# A minibinder interface on a Bacillaceae M20 family metallopeptidase

The starting design is an 82-residue minibinder that sets its second helix and third strand against an M20 family metallopeptidase from Bacillaceae.

Target sequence: MARKSTTLTELNAIMKRCSEISAVRYVSPTIHPGFKIVVAIDLHTSQGTKQFTITNNPDENFELTKAVNEYLDGLEAVK

Starting binder: SEEEEFPGELEIEIPEDEESEKEAIKEAKKFLKKNVSKEEAKEILSAIKIAMKMLRENAPGGKAIIRFSLKTGKVKFRFEKA

Here is the predicted structure of the unmutated complex.
Amino acid sequence: MARKSTTLTELNAIMKRCSEISAVRYVSPTIHPGFKIVVAIDLHTSQGTKQFTITNNPDENFELTKAVNEYLDGLEAVK
Amino acid sequence: SEEEEFPGELEIEIPEDEESEKEAIKEAKKFLKKNVSKEEAKEILSAIKIAMKMLRENAPGGKAIIRFSLKTGKVKFRFEKA
Repeated sequence: MARKSTTLTELNAIMKRCSEISAVRYVSPTIHPGFKIVVAIDLHTSQGTKQFTITNNPDENFELTKAVNEYLDGLEAVK
Repeated sequence: SEEEEFPGELEIEIPEDEESEKEAIKEAKKFLKKNVSKEEAKEILSAIKIAMKMLRENAPGGKAIIRFSLKTGKVKFRFEKA
């Protein structure tokens, strides 16, 4: 079992979703250039920056896309 | 500025237009030729082009702010809307 990065298709969907959420000011992803995979996503919100990363993540089963979308689900529910 | 005292870091701002993208890629090639292998340079330039493709899809008329770190080997980016 291994940590799961975000594909470029999934990243594009996350960015489009975030553009519709006023609490998210901008998104700053990090790409590993050799494999062209997303290894981190920073959400810059009105309350600060929430960082999601697979690099050195203690959760051996961390799924980056799932974590970001679950956070966004929660952010939208509060509104 | 003092932030540019961190050697081995490339930071570029690229407006969404063909001429600016060409100029930014030329500057990036110049930096990368001095700092990484030819194969690594090719990979990093490909990641920059991915960021520009995403700019066109997500913030048309805006600009991309792209950073590459020799320390981590990763490309980080964000967009500013027009």

Binder strand 3 pairs with a target strand, V75 and F77 making backbone hydrogen bonds to target I31 and P29. Alongside, binder K76 forms a salt bridge with target D42, and F79 rests against target M15. Binder helix 2 runs from the target loop at P33 and G34 across the target helix bearing L8, L11, N12 and K16.

All structures and binding effects here are a prediction model's estimates, plausible but never measured. Each design is built from and compared with the reference, the best design up to that point.

## The paired strand

The first swap, F77T, replaces a strand 3 ring that lies against target P29 and I31. By the model, this design is far less likely to bind. T77 keeps the backbone bond to P29 but loses the I31 contact and a hydrogen bond to target S28. A small, polar side chain probably leaves this nonpolar patch poorly covered.

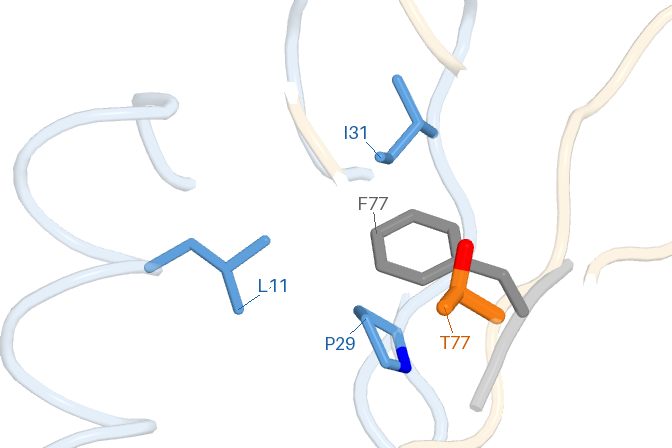
F77T near target L11, P29 and I31, with the old side chain gray, the new one orange and target residues blue. Dashes in these pictures mark polar contacts in a single prediction; the text goes by what most predictions agree on, which may be fewer bonds.

K76R exchanges the lysine paired with target D42 for another positive residue. The predicted chance of binding is about the same. Arginine preserves the salt bridge and adds a hydrogen bond to target T30, to no evident benefit.

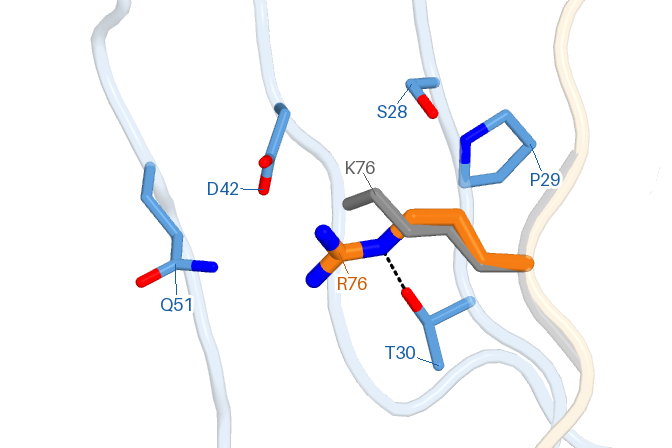
K76R beside target S28, T30 and D42.

R78D reverses the charge of a strand residue touching target Y26 and S28. The model finds binding about as likely as before. D78 still meets both, now hydrogen bonding to S28, while binder F79 gains a backbone bond to target V27 and F77 loses its bond to S28. These changes may offset one another.

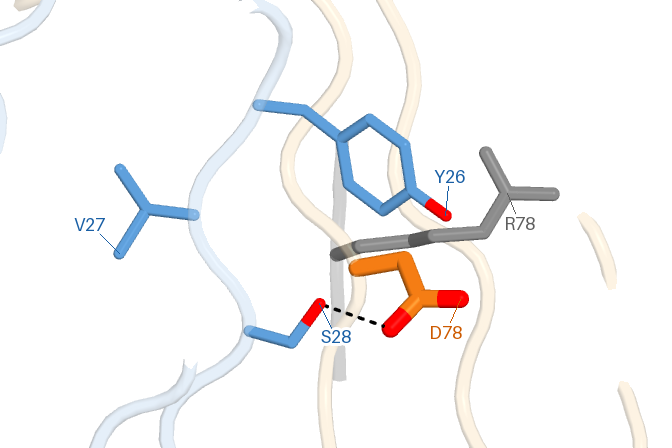
R78D with target Y26, V27 and S28.

The next design combines I50F and E57R in helix 2 with K76M in the strand. The old residues contact target L8, K16 and D42, respectively. Binding becomes much less likely in the model. F50 stays on L8 and R57 hydrogen bonds to target N12, but M76 loses the salt bridge and only grazes the target strand. The missing charge pair is a plausible cause, though it is not isolated. The starting design remains the reference.

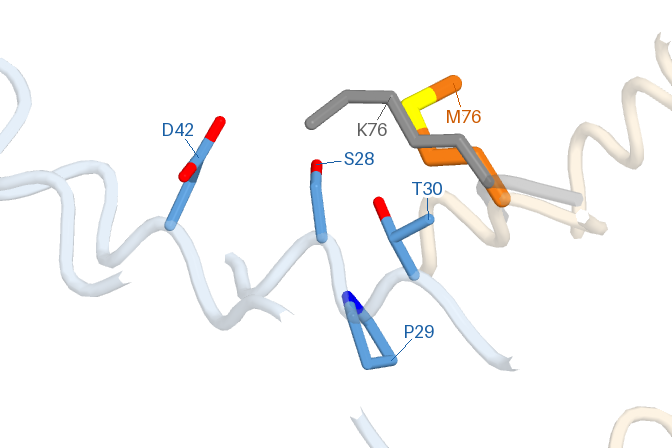
K76M near target S28, P29, T30 and D42.

## Helix 2, its adjoining loop and the neighboring strand

N58H alters a residue at the end of helix 2 that hydrogen bonds to target N12. This design is predicted to be more likely to bind and becomes the reference. Histidine keeps the bond and also lies against target N12, M15 and K16. Its ring seems to suit a site that offers both a polar partner and nonpolar surface.

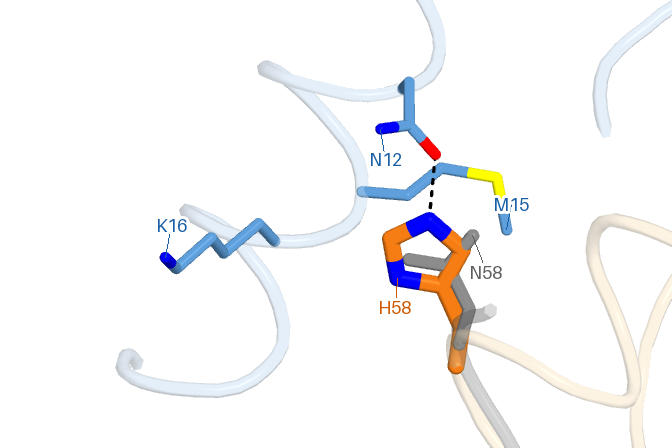
N58H against target N12, M15 and K16.

K22L in helix 1, A59F in the loop after helix 2, and V75L in strand 3 come together. Of the old residues, only V75 has a steady contact, its backbone bond to target I31. The model makes this design more likely to bind, and all three swaps are carried forward. L22 makes no lasting contact, L75 keeps the backbone bond, and F59 settles against target M15, C18, S19 and V27. Covering this largely nonpolar patch between the target's helix and strand may explain the gain, although the other swaps could contribute.

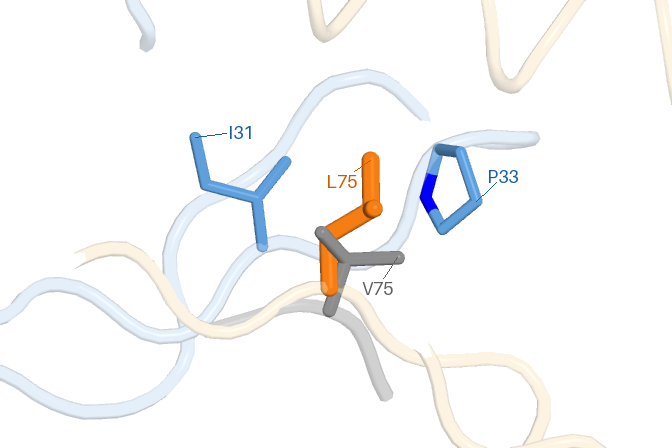
V75L beside target I31 and P33.

H58F is combined with the reversions F59A and L75V, changing the residues on target N12, the C18 patch and I31. The result is far less likely to bind, by the model. F58 takes over the patch that A59 vacates, but the N12 hydrogen bonds disappear, as does a backbone bond from binder K81 to target R25. One ring apparently cannot do the work of both H58 and F59.

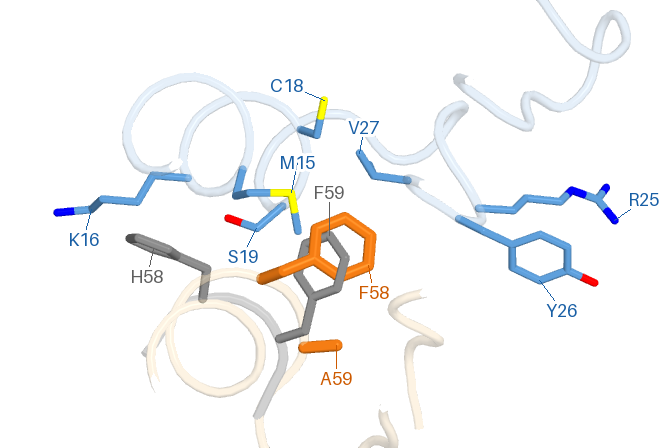
H58F and F59A near target M15, K16, C18, S19 and V27.

H58Y and K74L replace the histidine bonded to target N12 and a strand lysine touching target T30 and V39. The computed likelihood of binding is essentially unchanged, and the reference stands. Y58 still hydrogen bonds to N12 and covers target M15 and K16, while L74 meets target T30 and H32. Another ring with a polar group thus appears acceptable at 58.

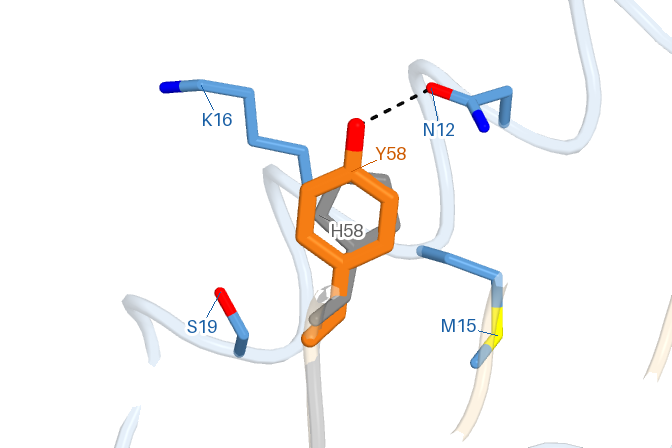
H58Y with target N12, M15, K16 and S19.

E43D shortens a helix 2 residue that touches target G34 and makes a backbone hydrogen bond to target K36. The model rates binding neither more nor less likely. D43 keeps both contacts and also meets target P33, suggesting that the extra length matters little.

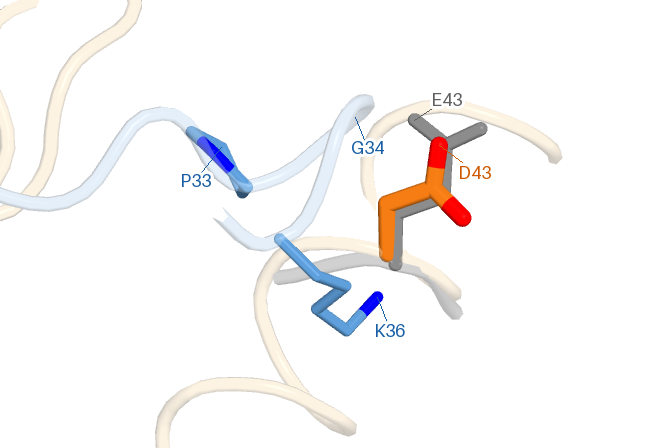
E43D beside target P33, G34 and K36.

F59A removes the ring from target M15, C18, S19 and V27, while I65V trims a strand 2 residue outside the interface. Predicted binding is much less likely. A59 has no steady contact, and the binder shifts, giving up helix 2 contacts at E43 and I44 while forming others. Loss of the ring is the likelier cause, but an effect of I65V on the fold cannot be excluded.

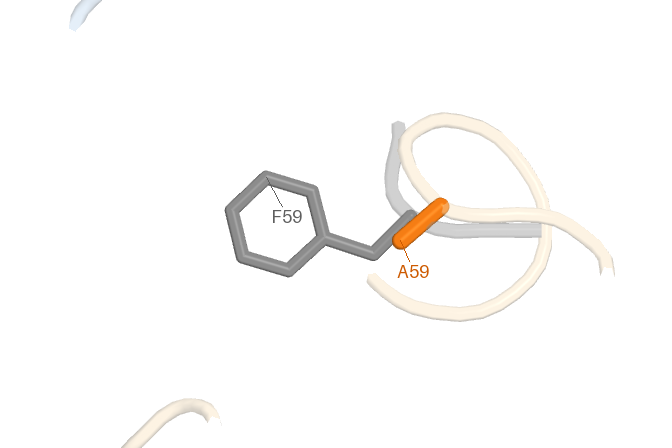
F59A with the old binder laid onto the new pose and no target residue close enough to draw.

E57D shortens a helix residue that now only brushes target N12. Binding is about equally likely in the model, so the reference is retained. D57 has no lasting contact, consistent with a peripheral position.

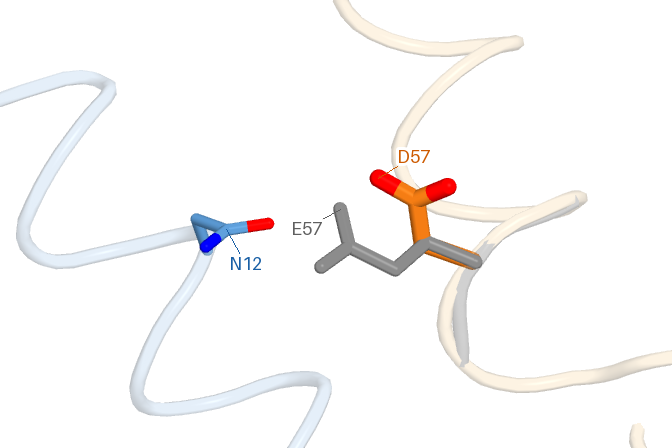
E57D near target N12.

## The surface around target M15 and P29

M54Y, K76P and F79Y are made together. Binder M54 lies against target L8, L11, N12 and M15, K76 pairs with target D42, and F79 touches target M15 and P29. This design is far less likely to bind, by the model, which cannot place it reliably. There are no new contacts to interpret, but proline lacks the backbone NH used in strand pairing, and tyrosine could crowd either of the other sites.

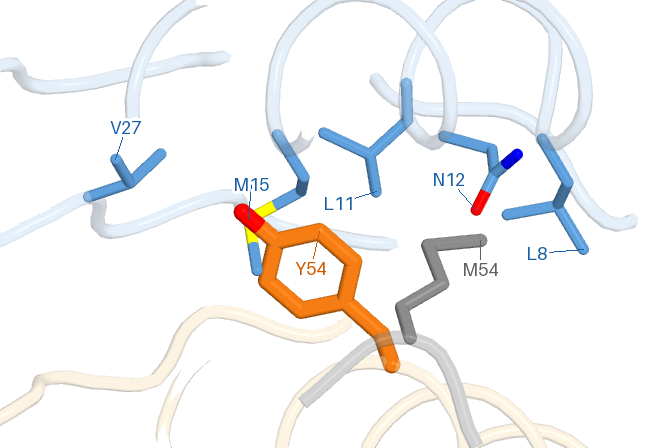
M54Y laid onto the earlier design's pose, near target L8, L11, N12 and M15.

F79Y alone adds a hydroxyl to the ring on target M15 and P29, whose backbone bonds to target V27. The model judges it less likely to bind. Y79 retains these contacts, so they do not explain the decline, although binder contacts with target K36 and R25 are lost elsewhere. The hydroxyl may be poorly accommodated in nonpolar surroundings.

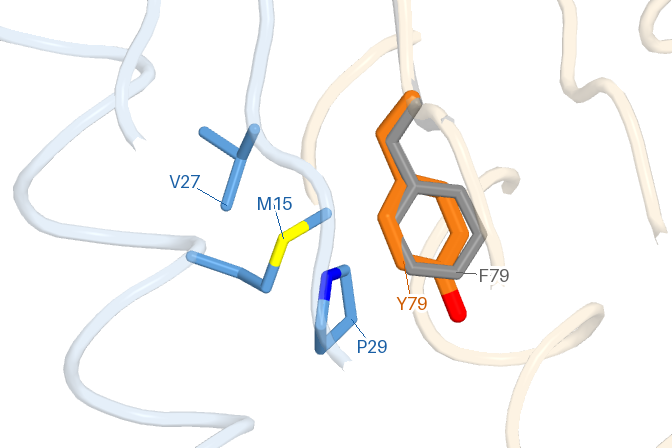
F79Y against target M15, V27 and P29.

L75M and F79I change the strand residues whose backbones pair with target I31 and V27. Binding is again predicted to be less likely. The binder sits differently, with M75 touching target I31 and F35, and I79 meeting target Y26 in place of M15, P29 and V27. Branched isoleucine may substitute poorly for a flat ring, though either swap could drive the move.

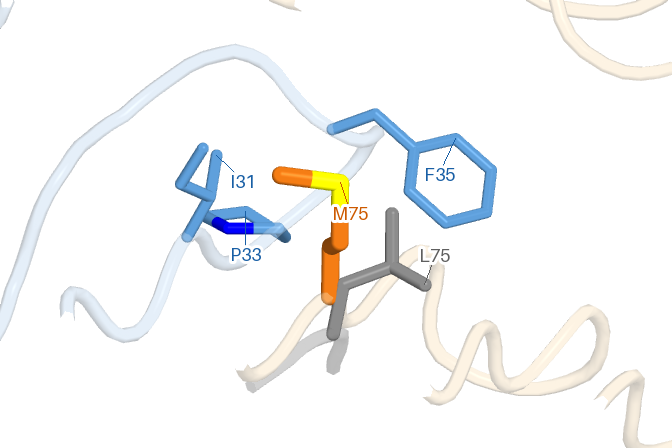
L75M with target I31, P33 and F35.

E4S, at a loop position without steady contact, accompanies H58N and F59A, which replace the rings spanning the target helix from N12 to S19. The model finds this design much less likely to bind. The binder shifts, leaving N58 hydrogen bonded to target R25 and A59 only skimming it. This fits a joint anchoring role for H58 and F59, which stay in the unchanged reference.

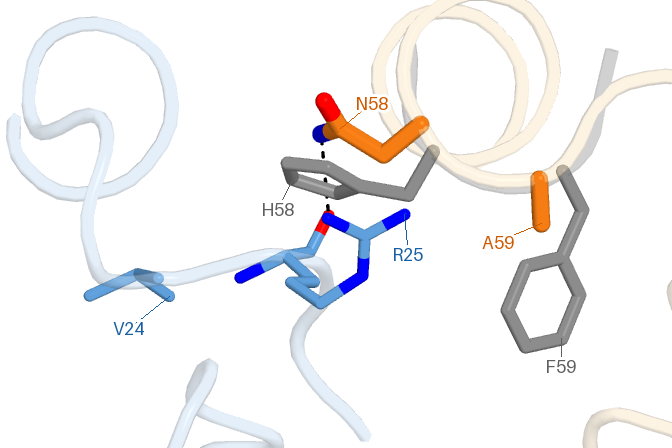
H58N and F59A near target V24 and R25, with the old binder laid onto the new pose.

## Along the target strand, from P33 to R25

I14V changes a strand 1 residue outside the interface, and A47L enlarges a helix 2 residue touching target P33 and K36. By the model, the pair is more likely to bind, and both swaps enter the reference. V14 makes no steady contact, whereas L47 bridges target L8, I31 and P33. Filling this hydrophobic space plausibly outweighs contacts lost at binder E43 and I50, although the swaps are not tested separately.

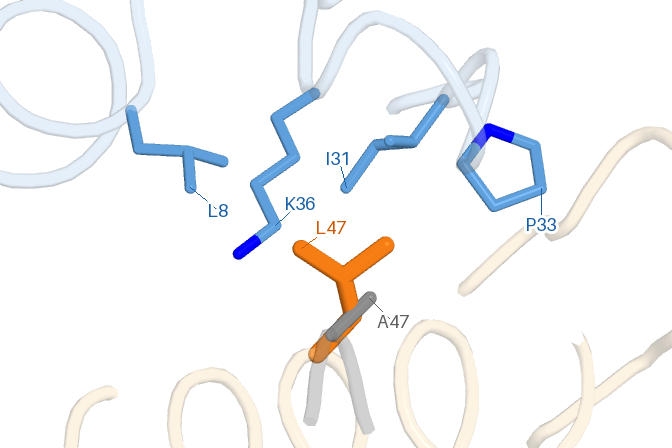
A47L among target L8, I31, P33 and K36.

K81R alters the loop residue just beyond strand 3. The lysine hydrogen bonds to the backbone of target C18, I21 and V24, and its own backbone pairs with target R25. The predicted likelihood of binding holds steady, and lysine is kept. Arginine preserves these bonds and adds one to target S19. Either positive group probably suits the carbonyl oxygens exposed at the end of the target helix.

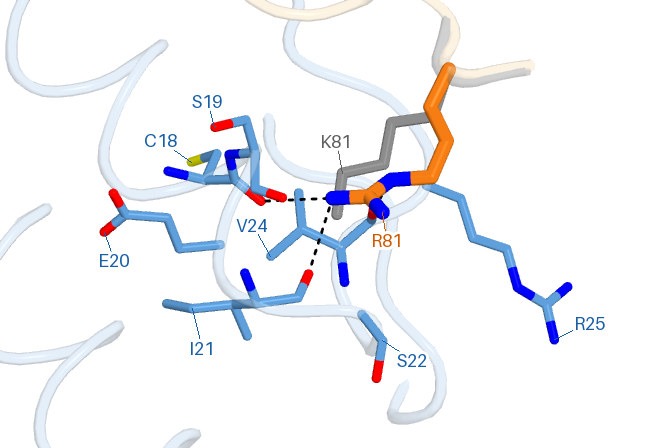
K81R beside target C18, S19, I21, V24 and R25.

F77M puts a flexible nonpolar chain in place of the ring on target P29 and I31. Binding is far less likely, according to the model. The binder adopts another arrangement, in which M77 touches I31 and pairs with its backbone instead of that of P29. Together with F77T, this suggests that the ring's size and shape help hold the strands in register.

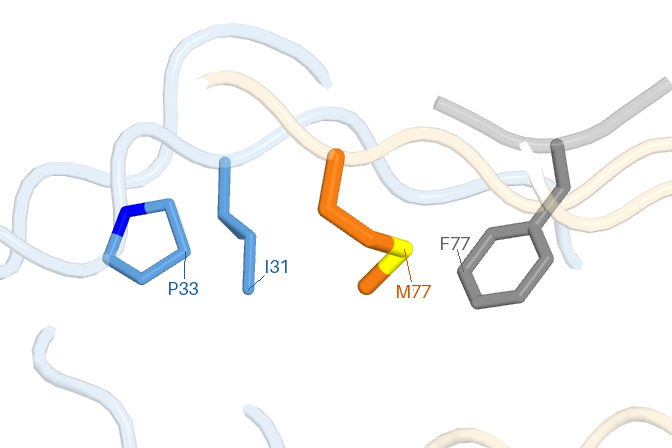
F77M near target I31 and P33, with the old binder laid onto the new pose.

K81E reverses the charge that faces the backbone of target C18, I21 and V24. The model makes this design much less likely to bind. E81 has no steady contact and the binder is positioned differently. Unlike lysine or arginine, a carboxylate cannot donate hydrogen bonds to carbonyl oxygens and is probably repelled by them.

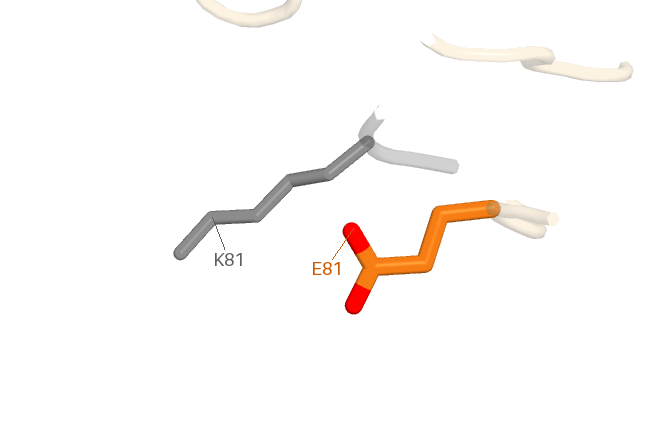
K81E with the old binder laid onto the new pose and no target residue near enough to draw.

## The whole interface

The best design is the reference established by I14V and A47L, which also carries K22L, N58H, A59F and V75L. By the model, it is far more likely to bind than the starting design, and its interface is predicted with confidence.

Final binder: SEEEEFPGELEIEVPEDEESELEAIKEAKKFLKKNVSKEEAKEILSLIKIAMKMLREHFPGGKAIIRFSLKTGKLKFRFEKA

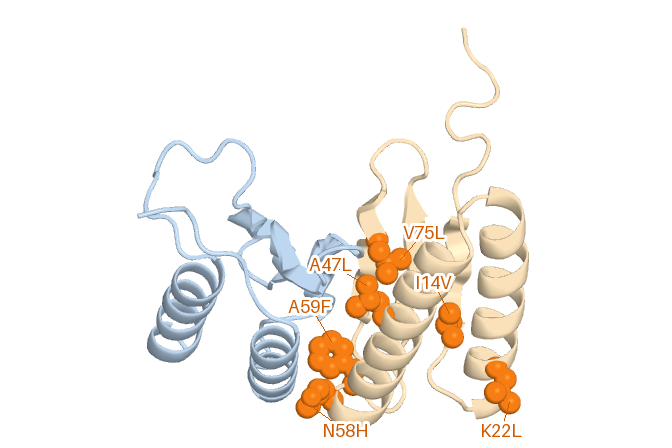
The final complex, with the target pale blue, the binder pale orange and side chains that differ from the start as orange spheres.

The predictions favor a binder whose backbone pairs with target R25, V27, P29 and I31, with phenylalanines at binder 77 and 79 covering target I31, P29 and M15. They favor lysine or arginine at 76, facing target D42, and at 81, facing the end of the target helix. Position 58 is best served by a ring that can hydrogen bond to target N12. Leucine at 47, methionine at 54 and phenylalanine at 59 complete the nonpolar surface, though their support comes from combined swaps.

Binder positions 43, 57, 74 and 78 tolerate the changes tried. The predictions argue against removing the rings at 59, 77 or 79, adding a hydroxyl at 79, placing an acid at 81 and, less certainly, giving up the positive charge at 76.